# Fitting an antibody to the loops of a Sphingobacterium transposase

How does a binder grip a surface made largely of loops, where charges, amides and exposed backbone lie among a few greasy side chains? Each polar group it covers loses water and needs a replacement partner. The target is a PD-(D/E)XK nuclease family transposase from Sphingobacterium, possibly just one domain, and the binder is an antibody Fv.

Target: MKLHCVGSGGEVFLVELKLQNQDFFFDRAVSYTSRTISRLAKKGKEGNDYELPPIYFVAVLGFRLDISNREKHYYNGKIIDELDQEVLYPKLSYRLLLLPNFNKSKTELPTIMDQWMYLMKHLDEIEELPNYLDKRIFSRMFHPRVCF

Starting binder: VH: EVKLHQSGAELVNPGASVKISCKAPGYPILYITIEWVKQRPGHGLEWIGEIAPYRGKTNYNEKFKDKATFTADTSSNTAYMQLSSLTSDDSAVYYCAKINYNYWGQGTTVTVSS VL: DIELTQSPSSMYASLGERVTITCKASQDISYNINWFQQKPGKSPKTLIYHAKNLQDGVPSRFSGSGSGQDYSLIISSLEFEDMGIYYCLQDVSLPLTFGGGTKLELK

This is the structural model for those sequences.
């Protein structure tokens, strides 16, 4: 499932839910975001400048990535300077939510992200909660205004 | 179909070492975690450990920490497991695998002579 | 270490029969379980990963279910080619551990 959402500040969210293995996942993600960036730059929002909105690629994965640490369920990838680890360009980020690595119990969910990841991973056990709650938790976590 | 290809069967003396290769001709090993698995009759399957070359990480089952050593050569796209100080208990079929992608090597039989 | 208790250790079944193999973990493994099939003289073949995800190329008669500590592999209608040994594996924590196996034979 793929969603293209726009936040209240013009932020672009490219949201992908992938439960099954996908070869070359990172290559595909970079390709997808690059095409989106190209379309946004070509249209020019209020003129011909090359200014981009903040762009967030968000993937929720039901499979383990080759590069992942088994203990790490959330990655926030940004363009950084390797020498000092400072963010070089803040308007592009890749956020990965790895369900196989999310192993917190029901009592260990302090954040909205934790609650949402628990819900997504435990759908069969959470049947007492209506499906509309999982959509509301998603909306609060990413704050999208419009999704296409 | 991409598969892992292992080196051939080994007949070795007790106390010797053996190095098993695992080649991934259609898939760069730099970007994958390779699992190593031991199978003996009557003992089922045992996880020896794993190597993740991109992260420079190895994880060993404590049972095999002093027995097995993992390396990888990205220029030849080959992962290796060395077994040292071989005994009869080391006689087994050894697999390399990328378990979640159904990439299993064909197995390498190691026989330690008595 | 997390122990996986696989049941039954062996069984006979008829073609077309529904077969269920169970795997019980010594602690909650949160869907981090994989299922494998091994035929004589062959390497294992991944059937199911992360409890219920069917590996590409695996027939749809195979499915996985369960949660917490209790997981099952299900063959909805047994085929002749399904004979062999089945293993479960947990990958929630190191060391990774396998179940003892289930030998499935034609009745």
């Amino acid at each position: 499932m793929k969603l293209h959402c726009v936040g209240s500040g013009g932020e672009v969210f490219l949201v992908e839910l992938k439960l099954q293995n996908q070869d070359f996942f990172f290559d595909r993600a970079v390709s997808y975001t690059s095409r989106t960036i190209s379309r946004l730059a070509k249209k020019g929002k209020e003129g011909n400048d090359y200014e981009l909105p903040p762009i967030y690629f968000v993937a929720v994965l039901g499979f383990r990535l080759d590069i992942s640490n088994r203990e790490k369920h959330y990655y926030n990838g940004k363009i950084i300077d390797e020498l000092d680890q400072e963010v070089l360009y803040p308007k592009l980020s890749y956020r990965l939510l790895l369900l196989p690595n999310f192993n917190k119990s029901k009592t260990e969910l302090p954040t909205i992200m934790d609650q949402w990841m628990y819900l997504m991973k435990h759908l069969d056990e959470i049947e007492e909660l209506p499906n509309y709650l999982d959509k509301r938790i998603f909306s609060r976590m990413f704050h999208p205004r419009v999704c296409f | 179909e991409v598969k892992l290809h292992q080196s051939g069967a080994e007949l070795v003396n007790p106390g010797a070492s053996v190095k098993i290769s695992c080649k991934a001709p259609g898939y760069p090993i730099l970007y994958i975690t390779i699992e190593w698995v031991k199978q003996r009759p009557g003992h089922g399957l045992e996880w020896i450990g794993e190597i993740a070359p991109y992260r420079g990480k190895t994880n060993y089952n404590e049972k095999f920490k002093d027995k097995a050593t993992f390396t990888a050569d990205t220029s030849s796209n080959t992962a290796y497991m060395q077994l040292s100080s071989l005994t009869s208990d080391d006689s087994a079929v050894y697999y390399c695998a990328k378990i979640n992608y159904n990439y299993w090597g064909q197995g390498t039989t190691v026989t330690v002579s008595s | 270490d997390i122990e996986l208790t696989q049941s039954p250790s062996s069984m006979y079944a008829s073609l077309g029969e529904r077969v269920t193999i169970t795997c019980k973990a010594s602690q909650d493994i949160s869907y981090n379980i994989n299922w494998f099939q091994q035929k004589p003289g062959k390497s294992p073949k991944t059937l199911i990963y992360h409890a219920k995800n069917l590996q590409d190329g695996v027939p749809s008669r195979f499915s996985g279910s369960g949660s917490g500590q209790d997981y099952s592999l299900i063959i909805s209608s047994l085929e002749f080619e399904d004979m062999g040994i089945y293993y479960c594996l947990q990958d929630v924590s190191l060391p990774l551990t396998f179940g003892g196996g289930t030998k499935l034979e034609l009745k």

All structures and effects here come from computation, and none from experiment. H: and L: mark the binder's heavy and light chains, numbered sequentially, and residues without a prefix belong to the target. Each round changes the template, the best design so far.

## The CDR3 loops and their neighbours

Problem 1. What would you expect from L:D91T, in CDR-L3?

Solution. Expect weaker binding. The change removes a negative charge, but neither design docks reliably, so no contact explains the loss. The template stays.

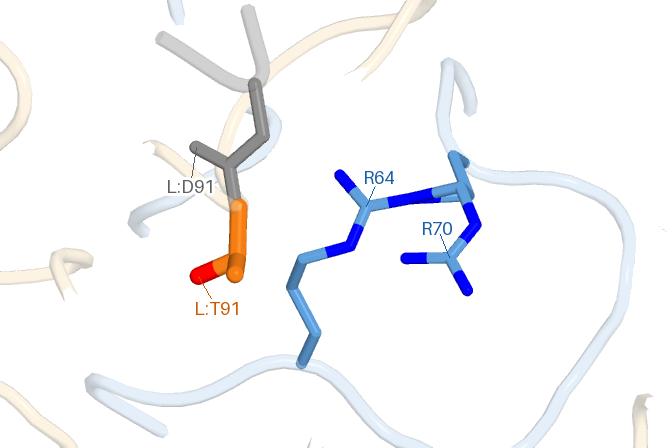
L:D91T beside R64 and R70, with the old side chain gray, the new one orange and target residues blue. In every panel, a dashed line is a polar contact in that particular model; some don't hold up in repeat predictions, and the text doesn't count them.

Problem 2. Would a variant with H:E50T in CDR-H2, plus L:D91E and L:V92L, bind less well than the template?

Solution. Yes, it is predicted to, and is dropped. One acid disappears and two side chains lengthen, but without a dependable pose the cause is unknown.

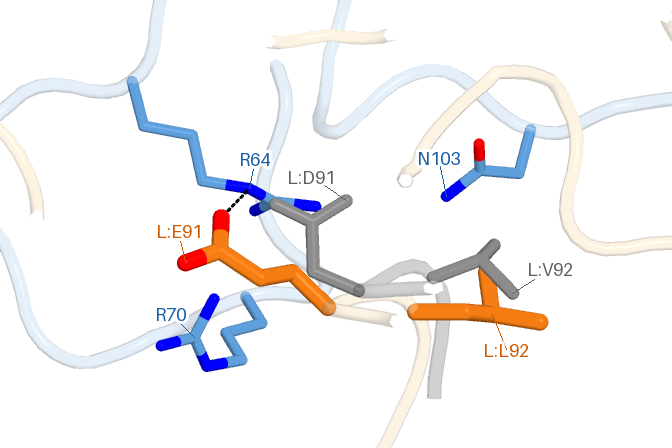
L:D91E and L:V92L with R64, R70 and N103.

Problem 3. Does H:Y103R, in CDR-H3, retain less affinity?

Solution. No, predicted affinity is about the same. Trading a ring for a positive charge leaves the docking uncertain, and the template stands.

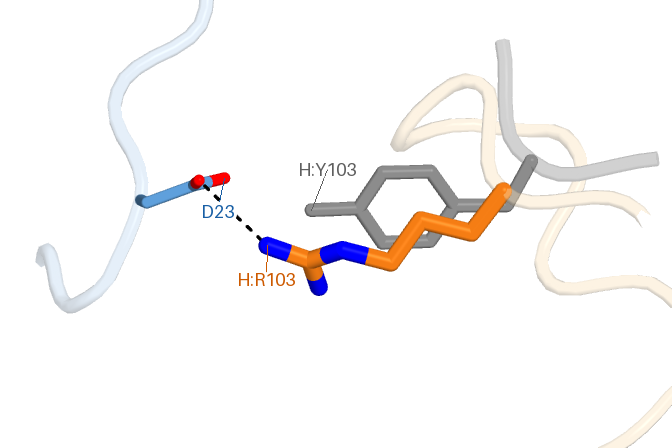
H:Y103R beside D23.

Problem 4. What would you expect from L:Y31N and L:N32W, in CDR-L1?

Solution. Expect weaker binding. Aromatic bulk moves one position along the loop, with no trustworthy contacts to interpret. Neither change is kept.

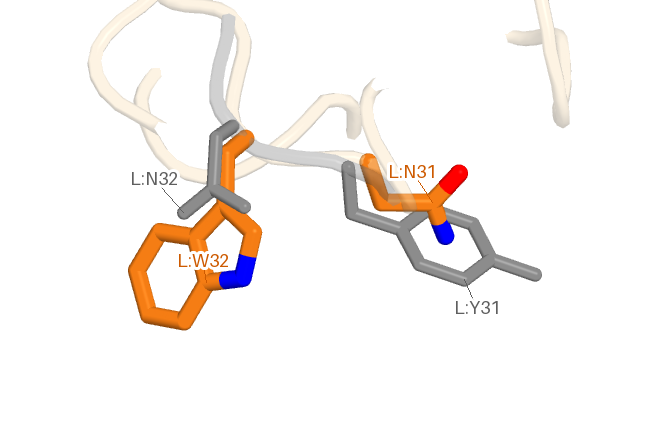
L:Y31N and L:N32W, with the old binder laid onto the new pose and no target residue close enough to draw.

Problem 5. Would H:I99L, in CDR-H3, bind less well?

Solution. No, it is predicted to bind better and becomes the template. A credible pose emerges, with H:L99 lying against R64 and D66. The two side chains are isomers, so shape presumably matters: leucine may fit better against the carbon stems of these charged residues.

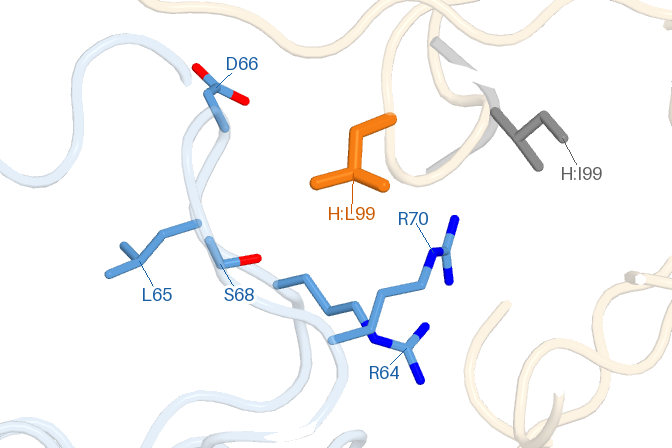
H:I99L among R64, L65, D66, S68 and R70, with the old binder laid onto the new pose.

Problem 6. Does a variant with H:T33N in CDR-H1, plus H:K98Y and H:N100W in CDR-H3, retain less affinity?

Solution. Yes, far less is predicted, and it is discarded. In the template, H:K98 forms a salt bridge with D66, while H:T33 and H:N100 hydrogen-bond to the backbone of D66 and R64, respectively. The variant has no reliable pose. Large rings probably suit this polar loop poorly, though no single change can be blamed.

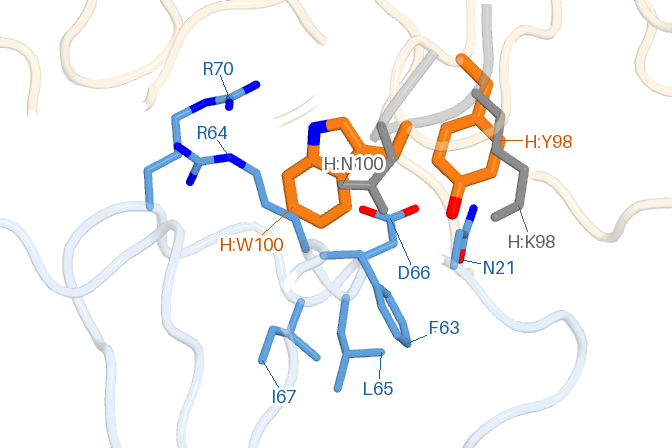
H:K98Y and H:N100W near N21, R64, D66 and R70.

## CDR-H2 and the light-chain face

Problem 7. What would you expect from H:A52Q in CDR-H2 with L:S30Q in CDR-L1?

Solution. Expect stronger binding, and both are carried forward. H:A52 has no lasting contact, whereas glutamine reaches the backbone of S68. L:Q30 keeps serine's contact with N103 and its main-chain bond to K121, and trades a second K121 bond for hydrogen bonds to H122 and the K104 backbone. Longer polar side chains seem to bridge gaps that short ones leave open.

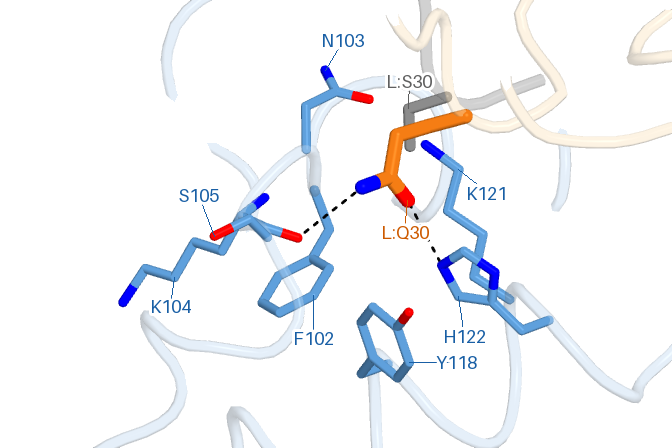
L:S30Q near N103, K104, K121 and H122.

Problem 8. Would a variant with L:H50W in CDR-L2 and L:L94E in CDR-L3 bind less well?

Solution. Yes, by prediction, so the template stays. Tryptophan presses on G62, L99, P100 and K121, where histidine only grazes the surface, and glutamate replaces leucine's packing on R70 with a salt bridge. L:N32 also gains a bond to R64. However, H:Y103 stops packing on D23 and L:Q30 loses H122, so local gains may come at the expense of the wider fit.

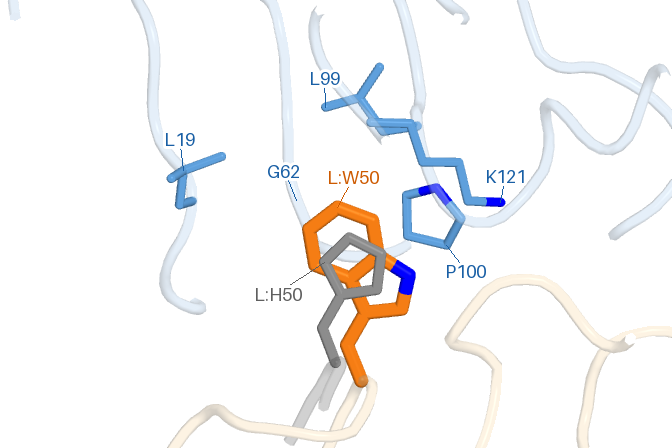
L:H50W against L19, G62, L99, P100 and K121.

Problem 9. Does a variant with H:Y54N in CDR-H2, H:Y103I, and the framework change L:Y49F retain less affinity?

Solution. Yes, predicted affinity falls sharply, and it is rejected. In the template, H:Y54 rests on I67, H:Y103 packs on and hydrogen-bonds to D23, and L:Y49 lies on Q20 and N21, bonding to the N21 backbone. Removing two rings and all three hydroxyls plausibly explains why the docking becomes uncertain.

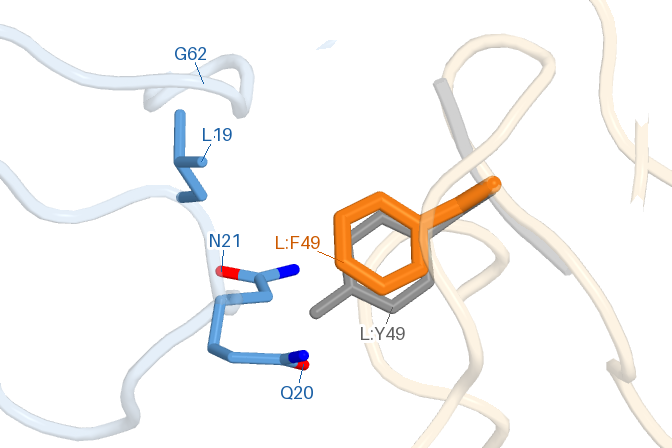
L:Y49F near L19, Q20, N21 and G62.

Problem 10. What would you expect from H:Y54F, L:Y49K and L:L94H?

Solution. Expect much weaker binding, and none is kept. The pose again becomes unreliable. Phenylalanine could still cover I67, but lysine lacks the ring that lies on Q20 and N21, and histidine puts a polar ring where leucine meets R70. This round and the previous one both replace H:Y54 and L:Y49, implicating them without separating their roles.

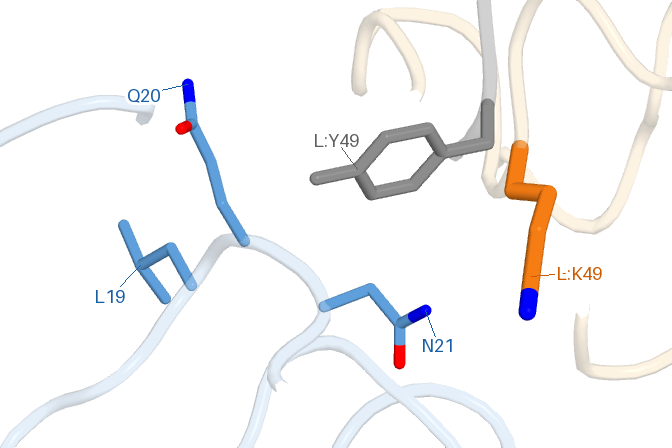
L:Y49K beside L19, Q20 and N21.

Problem 11. Would a variant with H:K57R in CDR-H2, L:Y31L in CDR-L1 and L:N53T in CDR-L2 bind less well?

Solution. No, the model favors it, and it becomes the template. Arginine settles on N69, which lysine only brushes, and threonine packs on Q20 where asparagine skims L19. Leucine keeps tyrosine's packing on K121 and H122 but gives up a hydrogen bond to E125. Elsewhere, H:Q52 meets I67 and the L:L54 backbone bonds to Q20, while L:Q30 releases K104. Closer packing may outweigh the lost bonds.

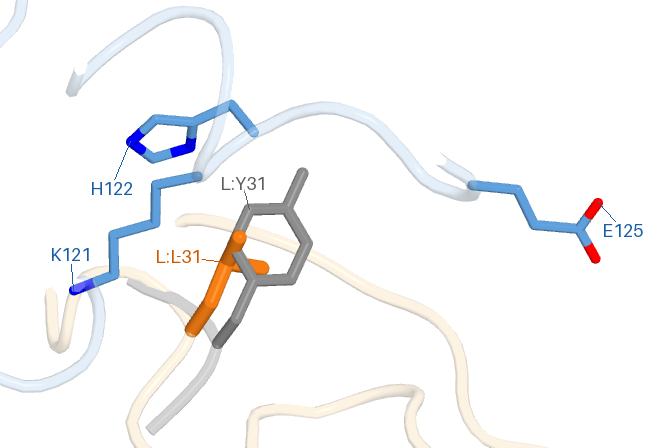
L:Y31L beside K121, H122 and E125.

Problem 12. Does a variant with H:R55Q and H:R57L in CDR-H2, plus H:N100M, retain less affinity?

Solution. Yes, less is predicted, so it is set aside. Glutamine preserves arginine's bond to the I67 backbone, but leucine loses N69. Methionine, lacking asparagine's amide, leaves R64 and bonds to N21 through its main chain. H:Y101 also meets N21, while H:L99 comes off R64 and D66 and H:Y103 stops packing on D23. This suggests that H:N100 helps position CDR-H3.

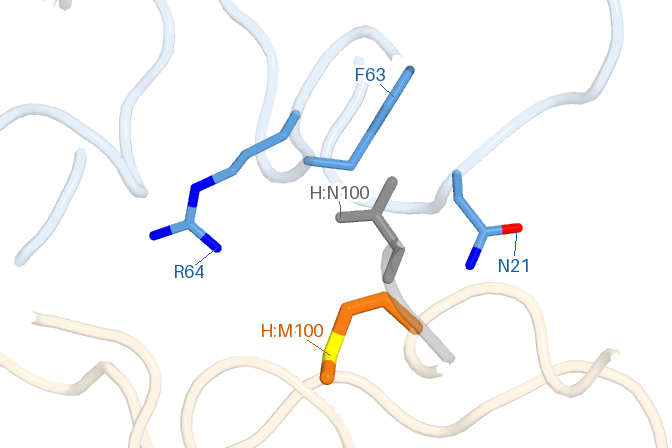
H:N100M near N21, F63 and R64.

Problem 13. What would you expect from H:Y31L in CDR-H1, L:I33L in CDR-L1 and L:H50L?

Solution. Expect stronger binding, and all three join the template. H:L31 only skims D66 and I67, as tyrosine does, and neither residue at light position 33 holds a target contact. The visible difference is at light position 50, where histidine by now packs on the target's L99 and K121, and leucine shifts to G62 and P100. That nonpolar patch plausibly suits leucine, although the change is not tested alone.

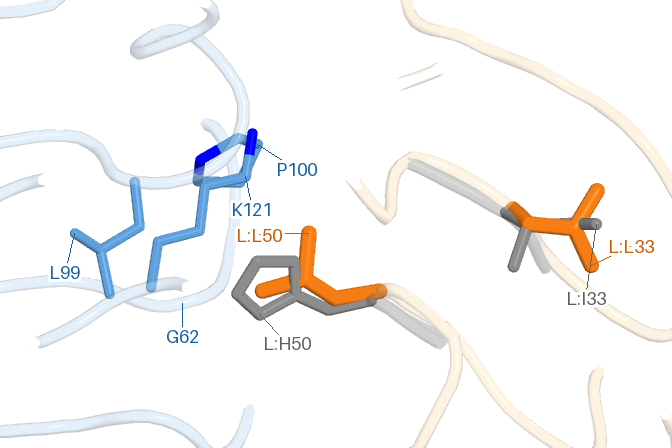
L:H50L and L:I33L with G62, L99, P100 and K121.

## CDR-H1 and CDR-L2 around the core

Problem 14. Would a variant with H:I32T in CDR-H1, H:L99T, and L:D56M in CDR-L2 bind less well?

Solution. No, it is predicted to bind about as well, and the template stands. Both threonines preserve the earlier packing, H:T32 on D66 and H:T99 on R64 and D66, and H:T99 adds a bond to the D66 backbone. Light position 56 remains marginal to Q20. Other contacts reshuffle, with H:Q52 and L:N32 losing bonds to the target backbone, so gains and losses may cancel.

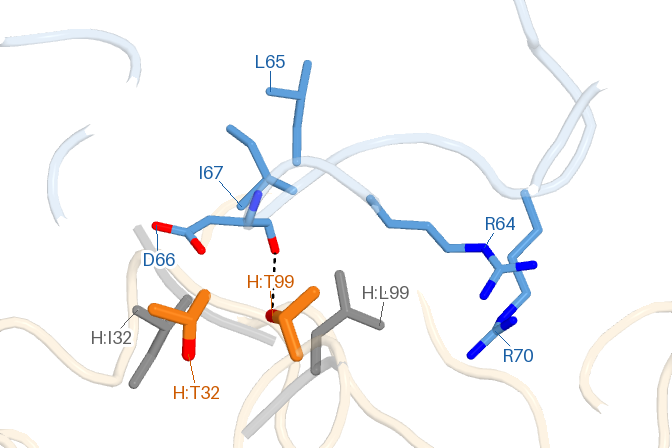
H:L99T and H:I32T around R64, D66, I67 and R70.

Problem 15. Does a variant with H:L31Y, L:Q30S and L:L50H retain less affinity?

Solution. Yes, these returns to starting residues lower predicted affinity and are dropped. Serine loses H122 and bonds to K121 instead, histidine leaves G62 and P100 for L99 and K121, and heavy position 31 stays peripheral. H:T33 and H:Q52 each lose a bond to D66, while L:K52 gains packing on D124. The result supports the template's three residues as a group.

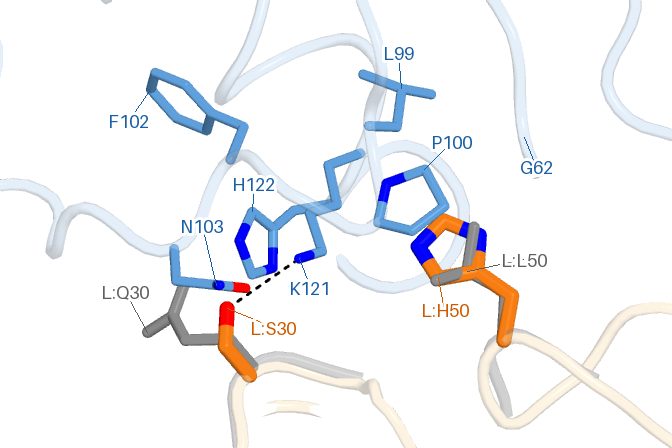
L:Q30S and L:L50H near G62, P100, N103, K121 and H122.

Problem 16. What would you expect from H:G26L in CDR-H1 with L:K52M and L:T53H in CDR-L2?

Solution. Expect much weaker binding, and the template stays. Methionine touches D124 but cannot replace lysine's salt bridge, which is a likely cost. Leucine loses glycine's slight contact with F24, and histidine packs on L19, which threonine only grazes. L:Y49 moves its bond from the N21 backbone to that of Q20, and a new bond from L:S67 to E125 accompanies losses at N69 and P100.

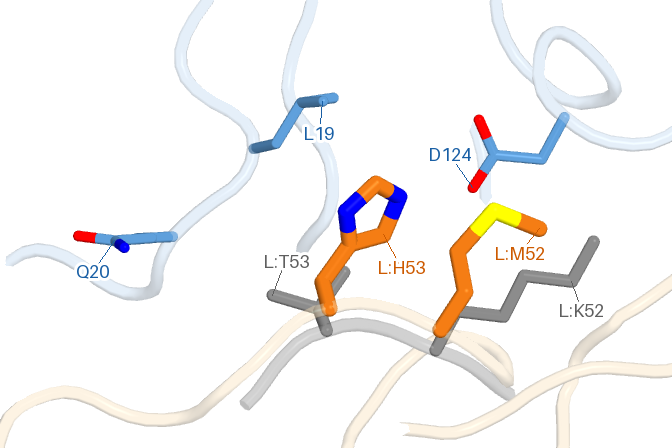
L:K52M and L:T53H beside L19, Q20 and D124.

Problem 17. Would a variant with H:I29V in CDR-H1 and H:Y101F in CDR-H3 bind less well?

Solution. No, modelled binding is about equal, and neither is adopted. Both changes are conservative, at positions without steady target contact before or after. Elsewhere, H:R57 trades packing on N69 for a hydrogen bond, and L:N32 loses its bond to P100.

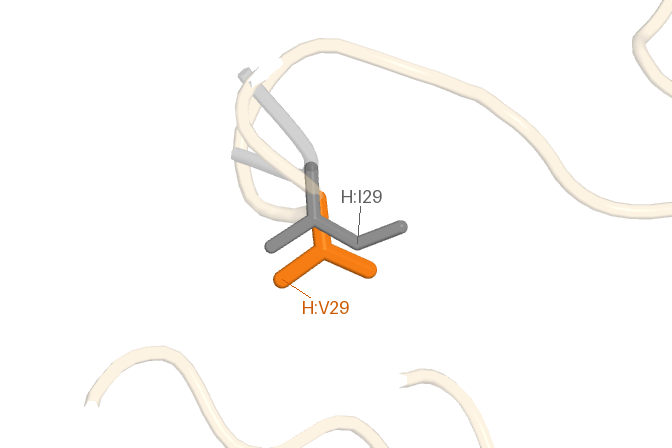
H:I29V, with no target residue close enough to draw.

## The whole interface

The best design comes from round 13. It carries H:Y31L, H:A52Q, H:K57R, H:I99L, L:S30Q, L:Y31L, L:I33L, L:H50L and L:N53T. It is predicted to bind far better than the start, with moderate confidence in the interface.

Final binder: VH: EVKLHQSGAELVNPGASVKISCKAPGYPILLITIEWVKQRPGHGLEWIGEIQPYRGRTNYNEKFKDKATFTADTSSNTAYMQLSSLTSDDSAVYYCAKLNYNYWGQGTTVTVSS VL: DIELTQSPSSMYASLGERVTITCKASQDIQLNLNWFQQKPGKSPKTLIYLAKTLQDGVPSRFSGSGSGQDYSLIISSLEFEDMGIYYCLQDVSLPLTFGGGTKLELK

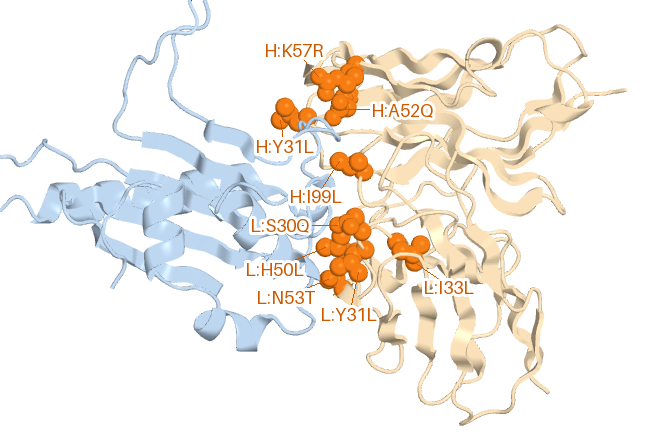
The final complex, with the target pale blue, the binder pale orange and side chains that differ from the start as orange spheres.

The predictions favor a binder that meets the loop from R64 to R70 with complementary charges: L:D91 for R64, H:K98 for D66, and H:E35 and H:E50 for R70. H:T33, H:Q52, H:R55 and H:N100 supply hydrogen bonds to that loop's backbone. Heavy position 99 favors leucine over isoleucine, though threonine is tolerated alongside other changes.

Around this core, the models favor tyrosines at H:Y27 and H:Y103 for D23, H:Y54 for I67 and L:Y49 for N21. Leucines at L:L31, L:L50 and L:L94 cover K121 and H122, G62 and P100, and R70, respectively. L:Q30 offers an amide to H122, and L:K52 a positive charge to D124.

The predictions argue against removing those charges, stripping the contacting tyrosines, or putting bulky side chains at heavy positions 98 and 100, although most of this evidence comes from combined changes. They favor a new contact only when the rest of the fit survives it.